The target, a VOC domain-containing protein from Alphaproteobacteria: MPTGTIEHANITVTRPERSAELLKQLLGWEVRWQGQSQLGGDTIHVGAPGDGAAYIALYTNAEVQAEKDRRYAKGQPLNHIGLLVDDIAAAEQVVVAAGLEPFGHDDYEPGKRFYFFDWDGIEFEIVSYSD

The starting design, a 71-residue minibinder: GKGNKTLTKKERKKAIRVVAASLLFFSDDEPTPKSLAEYAEIAKTYDDSELDYRYKAAQYSAEKSIDLINQ

Modelled complex:
Amino acid sequence: MPTGTIEHANITVTRPERSAELLKQLLGWEVRWQGQSQLGGDTIHVGAPGDGAAYIALYTNAEVQAEKDRRYAKGQPLNHIGLLVDDIAAAEQVVVAAGLEPFGHDDYEPGKRFYFFDWDGIEFEIVSYSD
Amino acid sequence: GKGNKTLTKKERKKAIRVVAASLLFFSDDEPTPKSLAEYAEIAKTYDDSELDYRYKAAQYSAEKSIDLINQ
């Protein structure tokens, strides 16, 4: 049986602390590590509790900070990152409270979902299969 | 969802401050007493139910804004 999983995604953001706090509130994740990147910037790793659990690396550097309105083009090269949650209504409350705008709500078997762009133009899909 | 919630004057004043700080934390704005006051004006536009809803979500992010202002 294959045993591979997604180990992490690494994304570039203007303020890793802001993105980390959003992910902590959406997913119940925690900061595992933060420090200087070999690329000359700073990184925060936010992931589920436990050894080997998946995480998101949030990278920034001085160039990114200076371009506060920087955004990735939608759908190139990434469409979105999907995040599974137990309580999609609570997750939507978190997104709205963070000043972000949910869209694309779909209550379609096998689950419910909505999307949002974060402050840096990164699209997230929030999905729940817990009716 | 919003329910039918009524806040006392004291509860509403506290919720405005906390929600404003949270809005500021997630914004691109520099965390200062001035920018906090600007977000307080936005929070004042929410009715009691909306304000209470946002207040319950806001506590971690509000604390972070206050920490940054005090640096």

The target's site has a charged side, with Arg15, Glu17, Arg18 and Glu21, and a largely nonpolar side, with Leu22, Val94, Val96, Ala97, Ala98 and Trp119. Every replacement below is made in the binder. All structures, and all verdicts on whether binding rises, falls or holds, come from computation rather than measurement.

## Positions 49 and 54

What follows from Ser49 to Asp and Arg54 to Lys, both in helix 3? Ser49 has no stable contact, and Arg54 only grazes target Val96 and Ala97.

Prediction: Binding is essentially unchanged, so the starting design stays. Asp49 finds no partner and Lys54 brushes target Gln93 and Ala97, probably too lightly to matter.

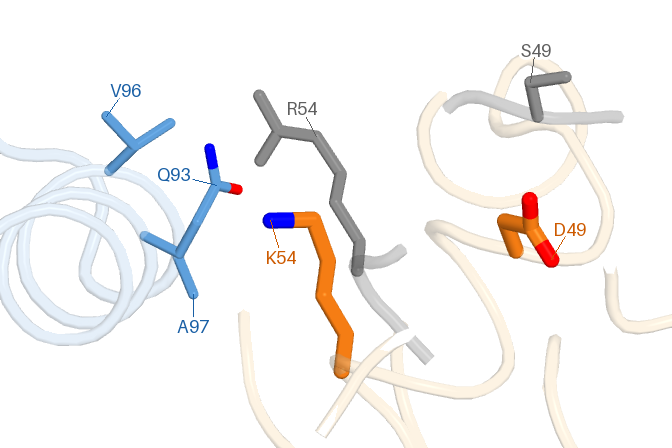
Arg54 to Lys and Ser49 to Asp, with old side chains gray, new ones orange, and target Gln93, Val96 and Ala97 blue. The close-ups each come from a single predicted structure, whose polar contacts are dashed; only those that persist from model to model count as bonds in the text.

## Positions 26, 53 and 60

How about Phe26 to Met, Tyr53 to Phe and Tyr60 to Phe? Phe26, in helix 1, nestles among target Arg18, Glu21, Ala98 and Trp119. From helix 3, Tyr53 meets target Gln93 and Tyr60 meets target Glu21.

Prediction: This mutant is a poorer predicted binder. It cannot be placed reliably on the target, so contacts cannot explain why.

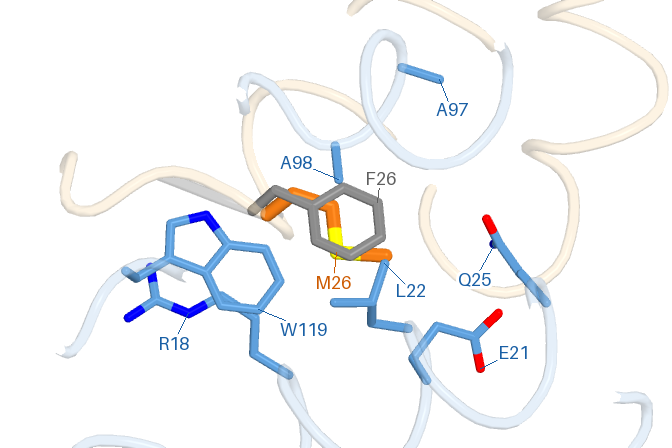
Phe26 to Met, with target Arg18, Glu21, Ala98 and Trp119.

## Positions 25 and 53

What do Phe25 to Ser and Tyr53 to Leu do? Phe25, in helix 1, lies across target Glu17, Arg18 and Glu21, while Tyr53 rests on target Gln93.

Prediction: Predicted binding is weaker, and the bound arrangement is uncertain. Losing two broad aromatic surfaces is a plausible cause.

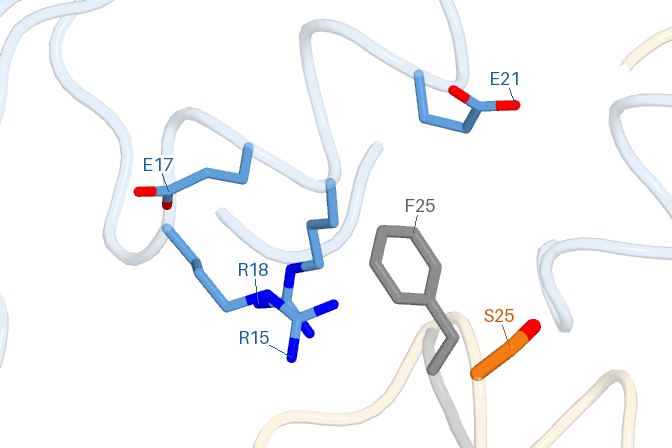
Phe25 to Ser, with target Arg15, Glu17, Arg18 and Glu21.

## Positions 26 and 53

And Phe26 to Ile with Tyr53 to Leu? Branched hydrocarbons replace the rings touching target Trp119 and Gln93, respectively.

Prediction: The predicted effect is negative. No dependable complex emerges, but hydrophobicity alone may not substitute for a flat ring.

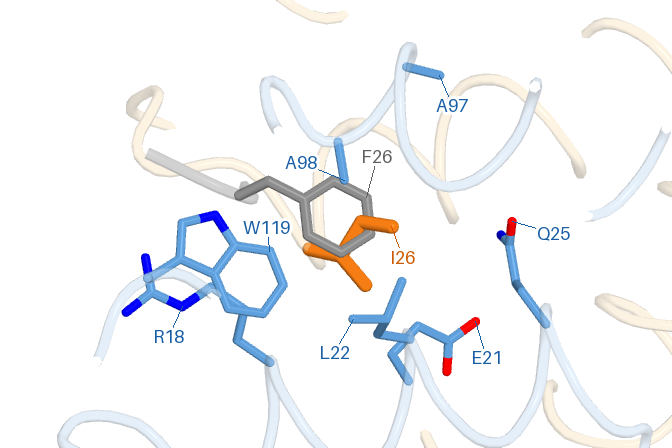
Phe26 to Ile, with target Arg18, Leu22, Ala98 and Trp119.

## Positions 25 and 26

What if Phe25 to Tyr accompanies Phe26 to Leu? Both original rings lean on target Arg18 and Glu21.

Prediction: The mutant is predicted to bind more weakly, leaving the starting design in place. Its position is unresolved, though every mutant so far without a ring at 26 has lost ground.

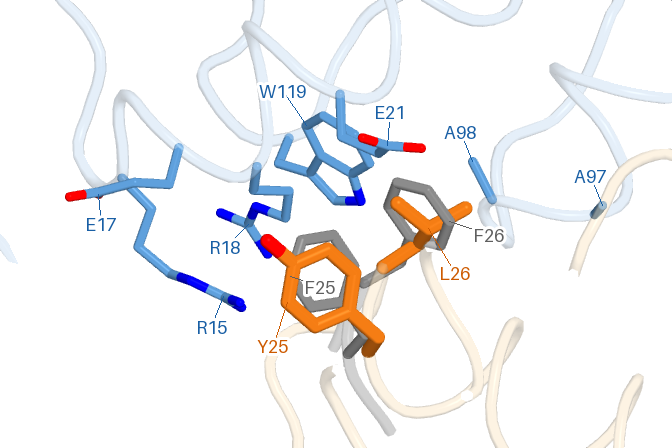
Phe25 to Tyr and Phe26 to Leu, with target Arg18, Glu21 and Trp119.

## Positions 25 and 54

How do Phe25 to Trp and Arg54 to Gln fare? Phe25 covers target Glu17, Arg18 and Glu21, whereas Arg54 skims target Val96 and Ala97.

Prediction: This is a better predicted binder and becomes the best design so far. Trp25 keeps those neighbors and a backbone hydrogen bond to target Arg15. Gln54 settles against target Ala97, and binder Tyr60 gains a hydrogen bond to target Glu17. The larger ring may better cover the carbon stems of the charged side chains, but either replacement could be responsible.

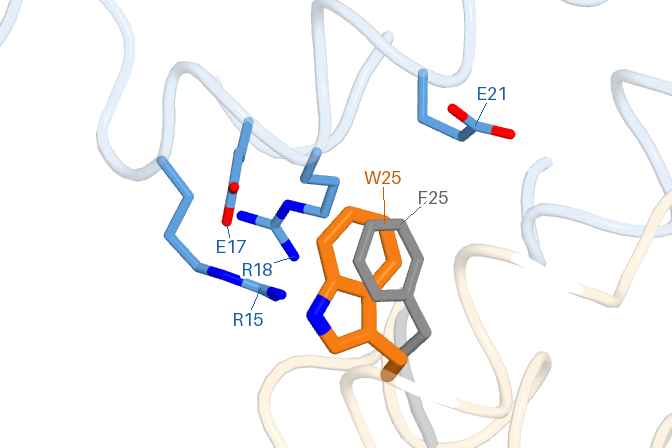
Phe25 to Trp, with target Arg15, Glu17, Arg18 and Glu21.

## Positions 23, 56 and 65

What comes of Leu23 to Met, Lys56 to Leu and Ser65 to Ala? Leu23, in helix 1, just reaches target Ala97; the other two, in helix 3, make no lasting contact.

Prediction: Predicted binding is stronger, and all three carry forward. Their own contacts are unchanged, while binder Phe26 now reaches target Leu22, and binder Tyr53 trades a hydrogen bond to target Ala90 for packing. Contacts explain little here; the new residues may stabilize the helices.

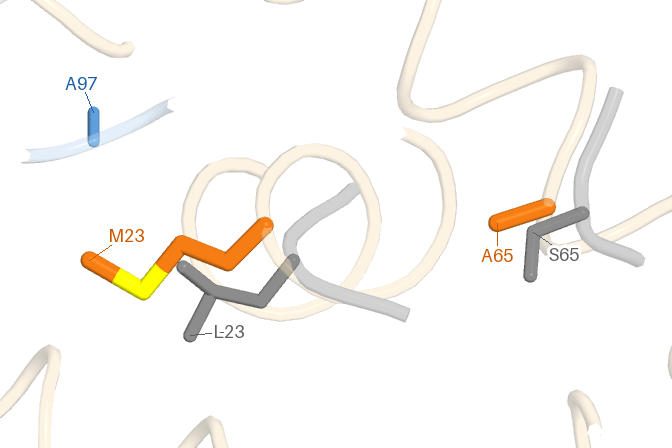
Leu23 to Met and Ser65 to Ala, with target Ala97.

## Positions 26 and 35

What happens with Phe26 to Tyr and Ser35 to Ala? Phe26 sits among target Arg18, Glu21, Leu22, Gln25, Ala98 and Trp119. Ser35, in helix 2, has no regular target partner.

Prediction: The mutant is predicted to bind far more tightly, and both replacements stay. Tyr26 retains most of the packing, and its backbone hydrogen bonds go to target Arg15 and Arg18 instead of Arg18 and Trp119. Binder Ser22 gains a hydrogen bond to the backbone of target Ala97, and binder Met23 and Tyr46 meet target Val96. Tyrosine may seat the binder better on the nonpolar side, although Ala35 could help by favoring its helix.

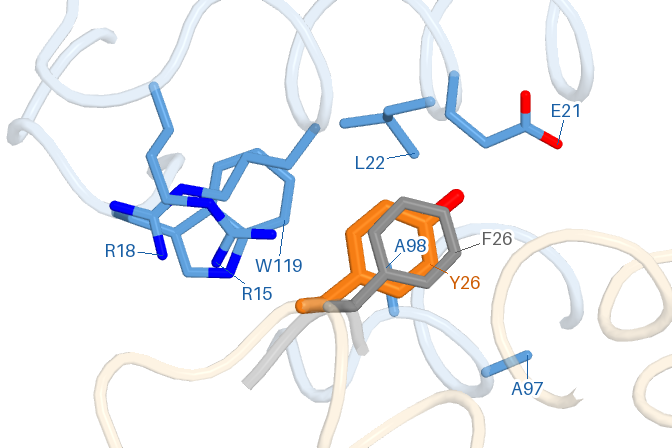
Phe26 to Tyr, with target Arg15, Arg18, Leu22 and Trp119.

## Positions 28 and 60

What about Asp28 to Glu and Tyr60 to Lys? Asp28, in a loop, forms a salt bridge with target Arg18. Tyr60 hydrogen-bonds to target Glu17 and lies against target Glu21.

Prediction: Predicted binding is much weaker, with no trustworthy placement. The charges look suitable, so glutamate's extra length or the missing ring may be the problem.

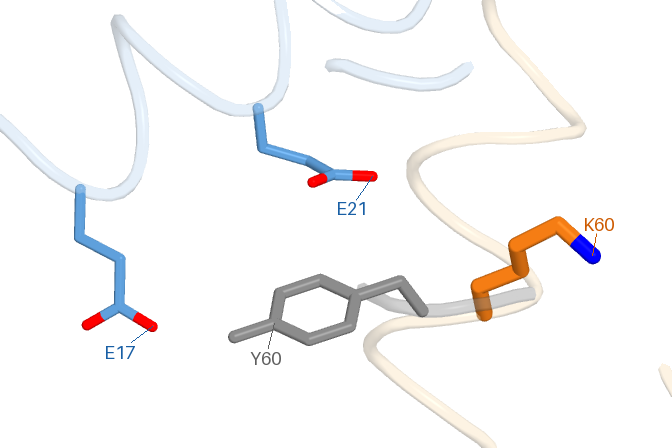
Tyr60 to Lys, overlaid on the earlier design's pose, with target Glu17 and Glu21.

## Positions 25 and 64

Where do Trp25 to His and Lys64 to Ala lead? Trp25 spans target Glu17, Arg18 and Glu21, while Lys64, in helix 3, grazes target Glu17.

Prediction: The predicted effect is strongly negative. The new contacts are uncertain, but histidine's smaller, more polar ring probably covers this surface poorly.

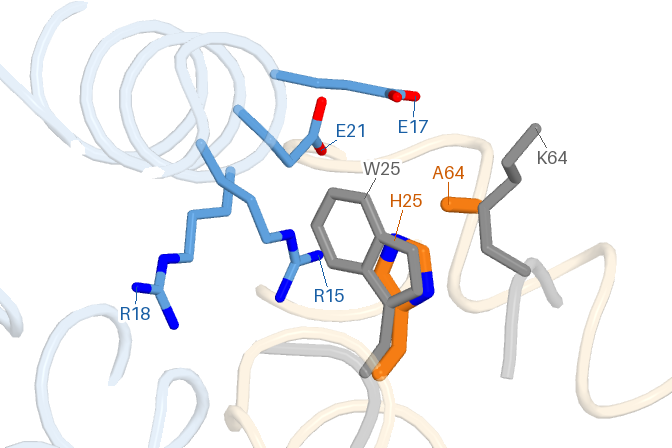
Trp25 to His and Lys64 to Ala, overlaid on the earlier pose, with target Glu17, Arg18 and Glu21.

## Positions 46, 53 and 60

What results from Tyr46 to Phe, Tyr53 to Lys and Tyr60 to His? Loop residue Tyr46 touches target Val96, Tyr53 meets target Ala90 and Gln93, and Tyr60 engages target Glu17 and Glu21.

Prediction: This is a far poorer predicted binder. Phe46 leaves target Val96, Lys53 retains only target Gln93, and His60 hydrogen-bonds to target Glu21 instead of Glu17. Binder Tyr26, Glu50 and Gln54 also lose contacts, suggesting a general loosening.

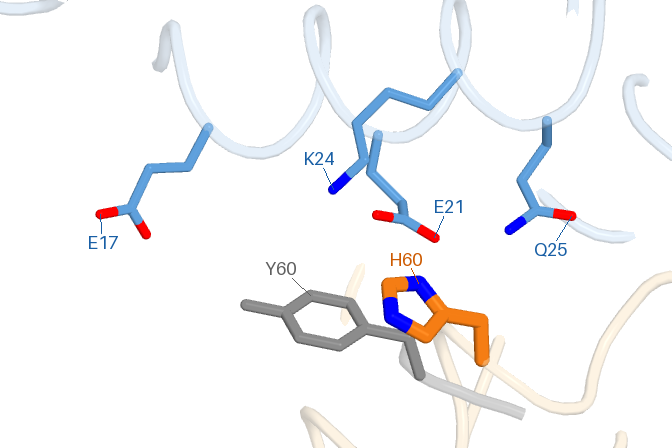
Tyr60 to His, with target Glu17, Glu21, Lys24 and Gln25.

## Positions 22 and 28

How does binding respond to Ser22 to Tyr and Asp28 to Trp? Ser22, in helix 1, bonds to the backbone of target Ala97, and Asp28 pairs with target Arg18.

Prediction: The mutant is predicted to bind much more weakly and finds no reliable orientation. The bulky rings may crowd the interface, and tryptophan cannot form the salt bridge.

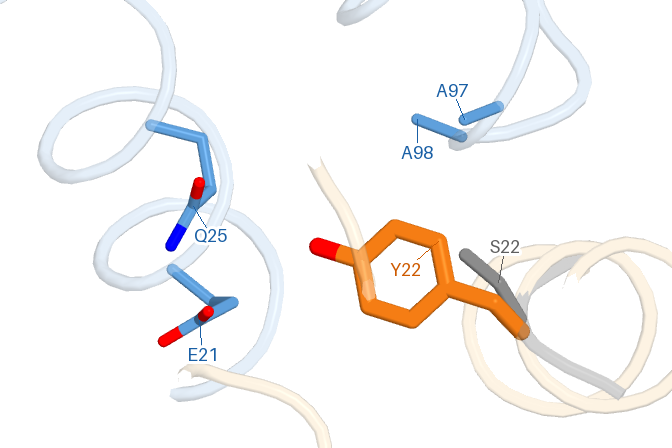
Ser22 to Tyr, overlaid on the earlier pose, with target Gln25, Ala97 and Ala98.

## Positions 26 and 28

What of Tyr26 to Leu with Asp28 to Glu? Both old residues engage target Arg18, and the ring also meets target Leu22, Ala98 and Trp119.

Prediction: Predicted binding is far weaker, and the complex is poorly defined. Both replacements appeared in earlier losing mutants, which casts suspicion on each without isolating either.

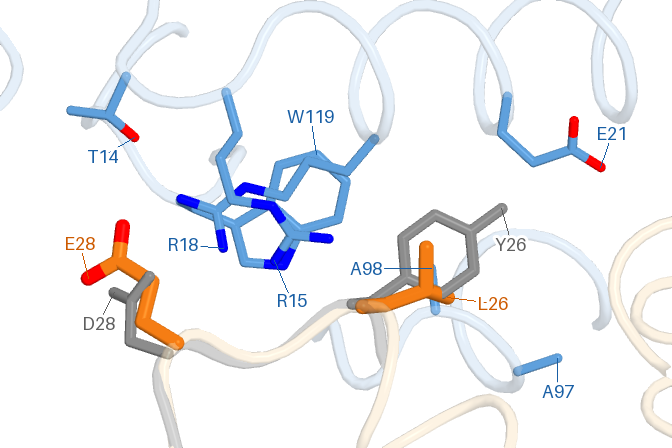
Tyr26 to Leu and Asp28 to Glu, overlaid on the earlier pose, with target Arg15, Arg18 and Trp119.

## Positions 22, 39 and 65

What do Ser22 to Gln, Tyr39 to Phe and Ala65 to Phe bring? Ser22 bonds to target Ala97; Tyr39, in helix 2, and Ala65 lack consistent contacts.

Prediction: The predicted effect is negative. Gln22 bonds to target Gln25 instead. Despite gains that include a salt bridge from binder Asp28 to target Arg15, contacts with target Val94, Val96 and Glu17 are lost. The longer glutamine may nudge the binder off the nonpolar side.

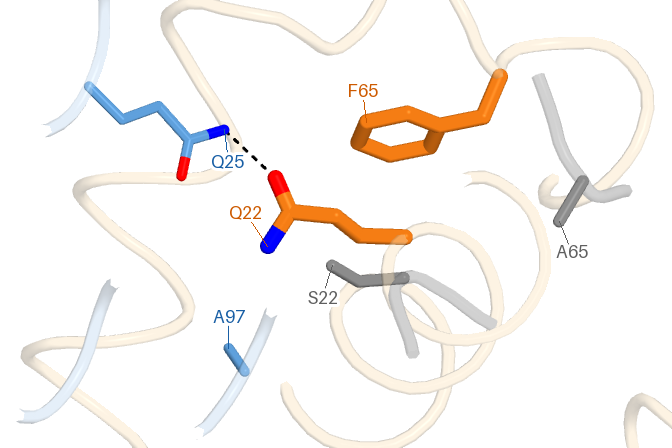
Ser22 to Gln and Ala65 to Phe, with target Gln25 and Ala97.

## Positions 22 and 25

And if Ser22 to Gln comes with Trp25 to Phe? The serine holds target Ala97, and the tryptophan covers target Glu17, Arg18 and Glu21.

Prediction: The result is a much poorer predicted binder. Gln22 again turns to target Gln25, and Phe25 keeps the same neighbors. Binder Met23 and Tyr46 release target Val96, and binder Tyr26 loses its bond to target Arg15. The steeper drop hints that tryptophan matters, although the two Gln22 mutants also differ elsewhere.

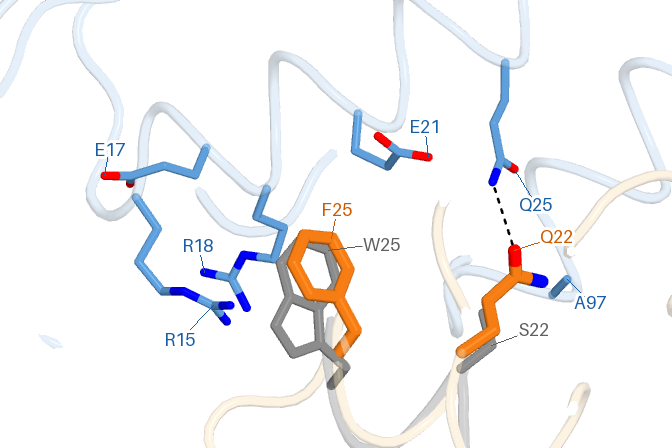
Trp25 to Phe and Ser22 to Gln, with target Arg18, Glu21, Gln25 and Ala97.

## Positions 46 and 52

How do Tyr46 to Pro and Asp52 to Tyr compare with the best design so far? Tyr46 rests on target Val96, while Asp52, in helix 3, has no stable contact.

Prediction: The mutant is predicted to bind more tightly, and both replacements are kept. Neither new residue steadily touches the target, but binder Val19 now meets target Ala97. The benefit is presumably indirect, perhaps from proline stiffening the loop.

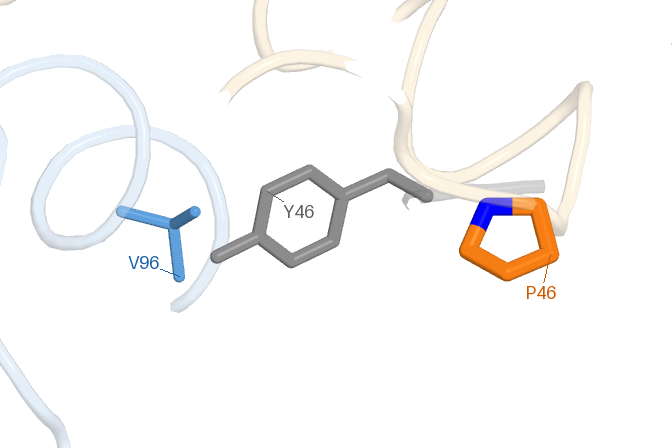
Tyr46 to Pro, with target Val96.

## What the target favors

The best design overall, a far better predicted binder than the start, with a confidently modelled interface: GKGNKTLTKKERKKAIRVVAASMLWYSDDEPTPKALAEYAEIAKTPDDSELYYQYLAAQYSAEKAIDLINQ

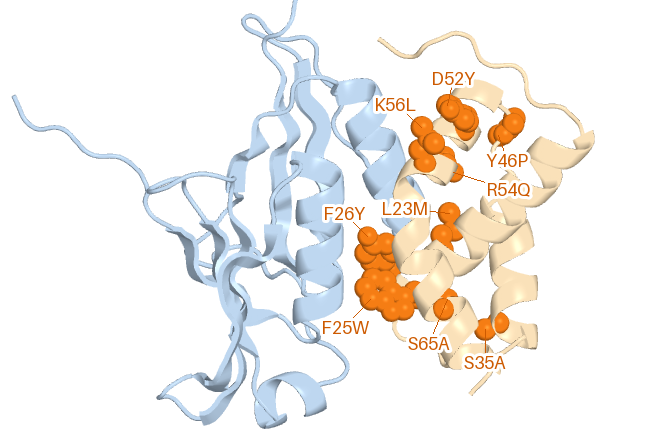
The final complex, with the target pale blue, the binder pale orange, and side chains that differ from the start as orange spheres.

The predictions favor two large aromatics at the end of binder helix 1: tryptophan at 25, across target Glu17, Arg18 and Glu21, and tyrosine at 26, against target Leu22, Ala98 and Trp119. The binder backbone from 25 to 27 hydrogen-bonds to target Arg15 and Arg18, and a short acidic side chain at 28 pairs with target Arg18.

On the other side, the favored design has a small serine at 22 bonding to target Ala97, methionine at 23 on target Val96, and glutamine at 54 against target Gln93, Val96 and Ala97. It keeps tyrosines at 53 and 60, on target Gln93 and Glu21. Replacements outside the interface may add support.

The predictions argue against shrinking the ring at 25, removing it at 26, enlarging 22 or 28, and replacing the tyrosines at 53 and 60. Because every mutant combines replacements, each single-position preference remains an inference.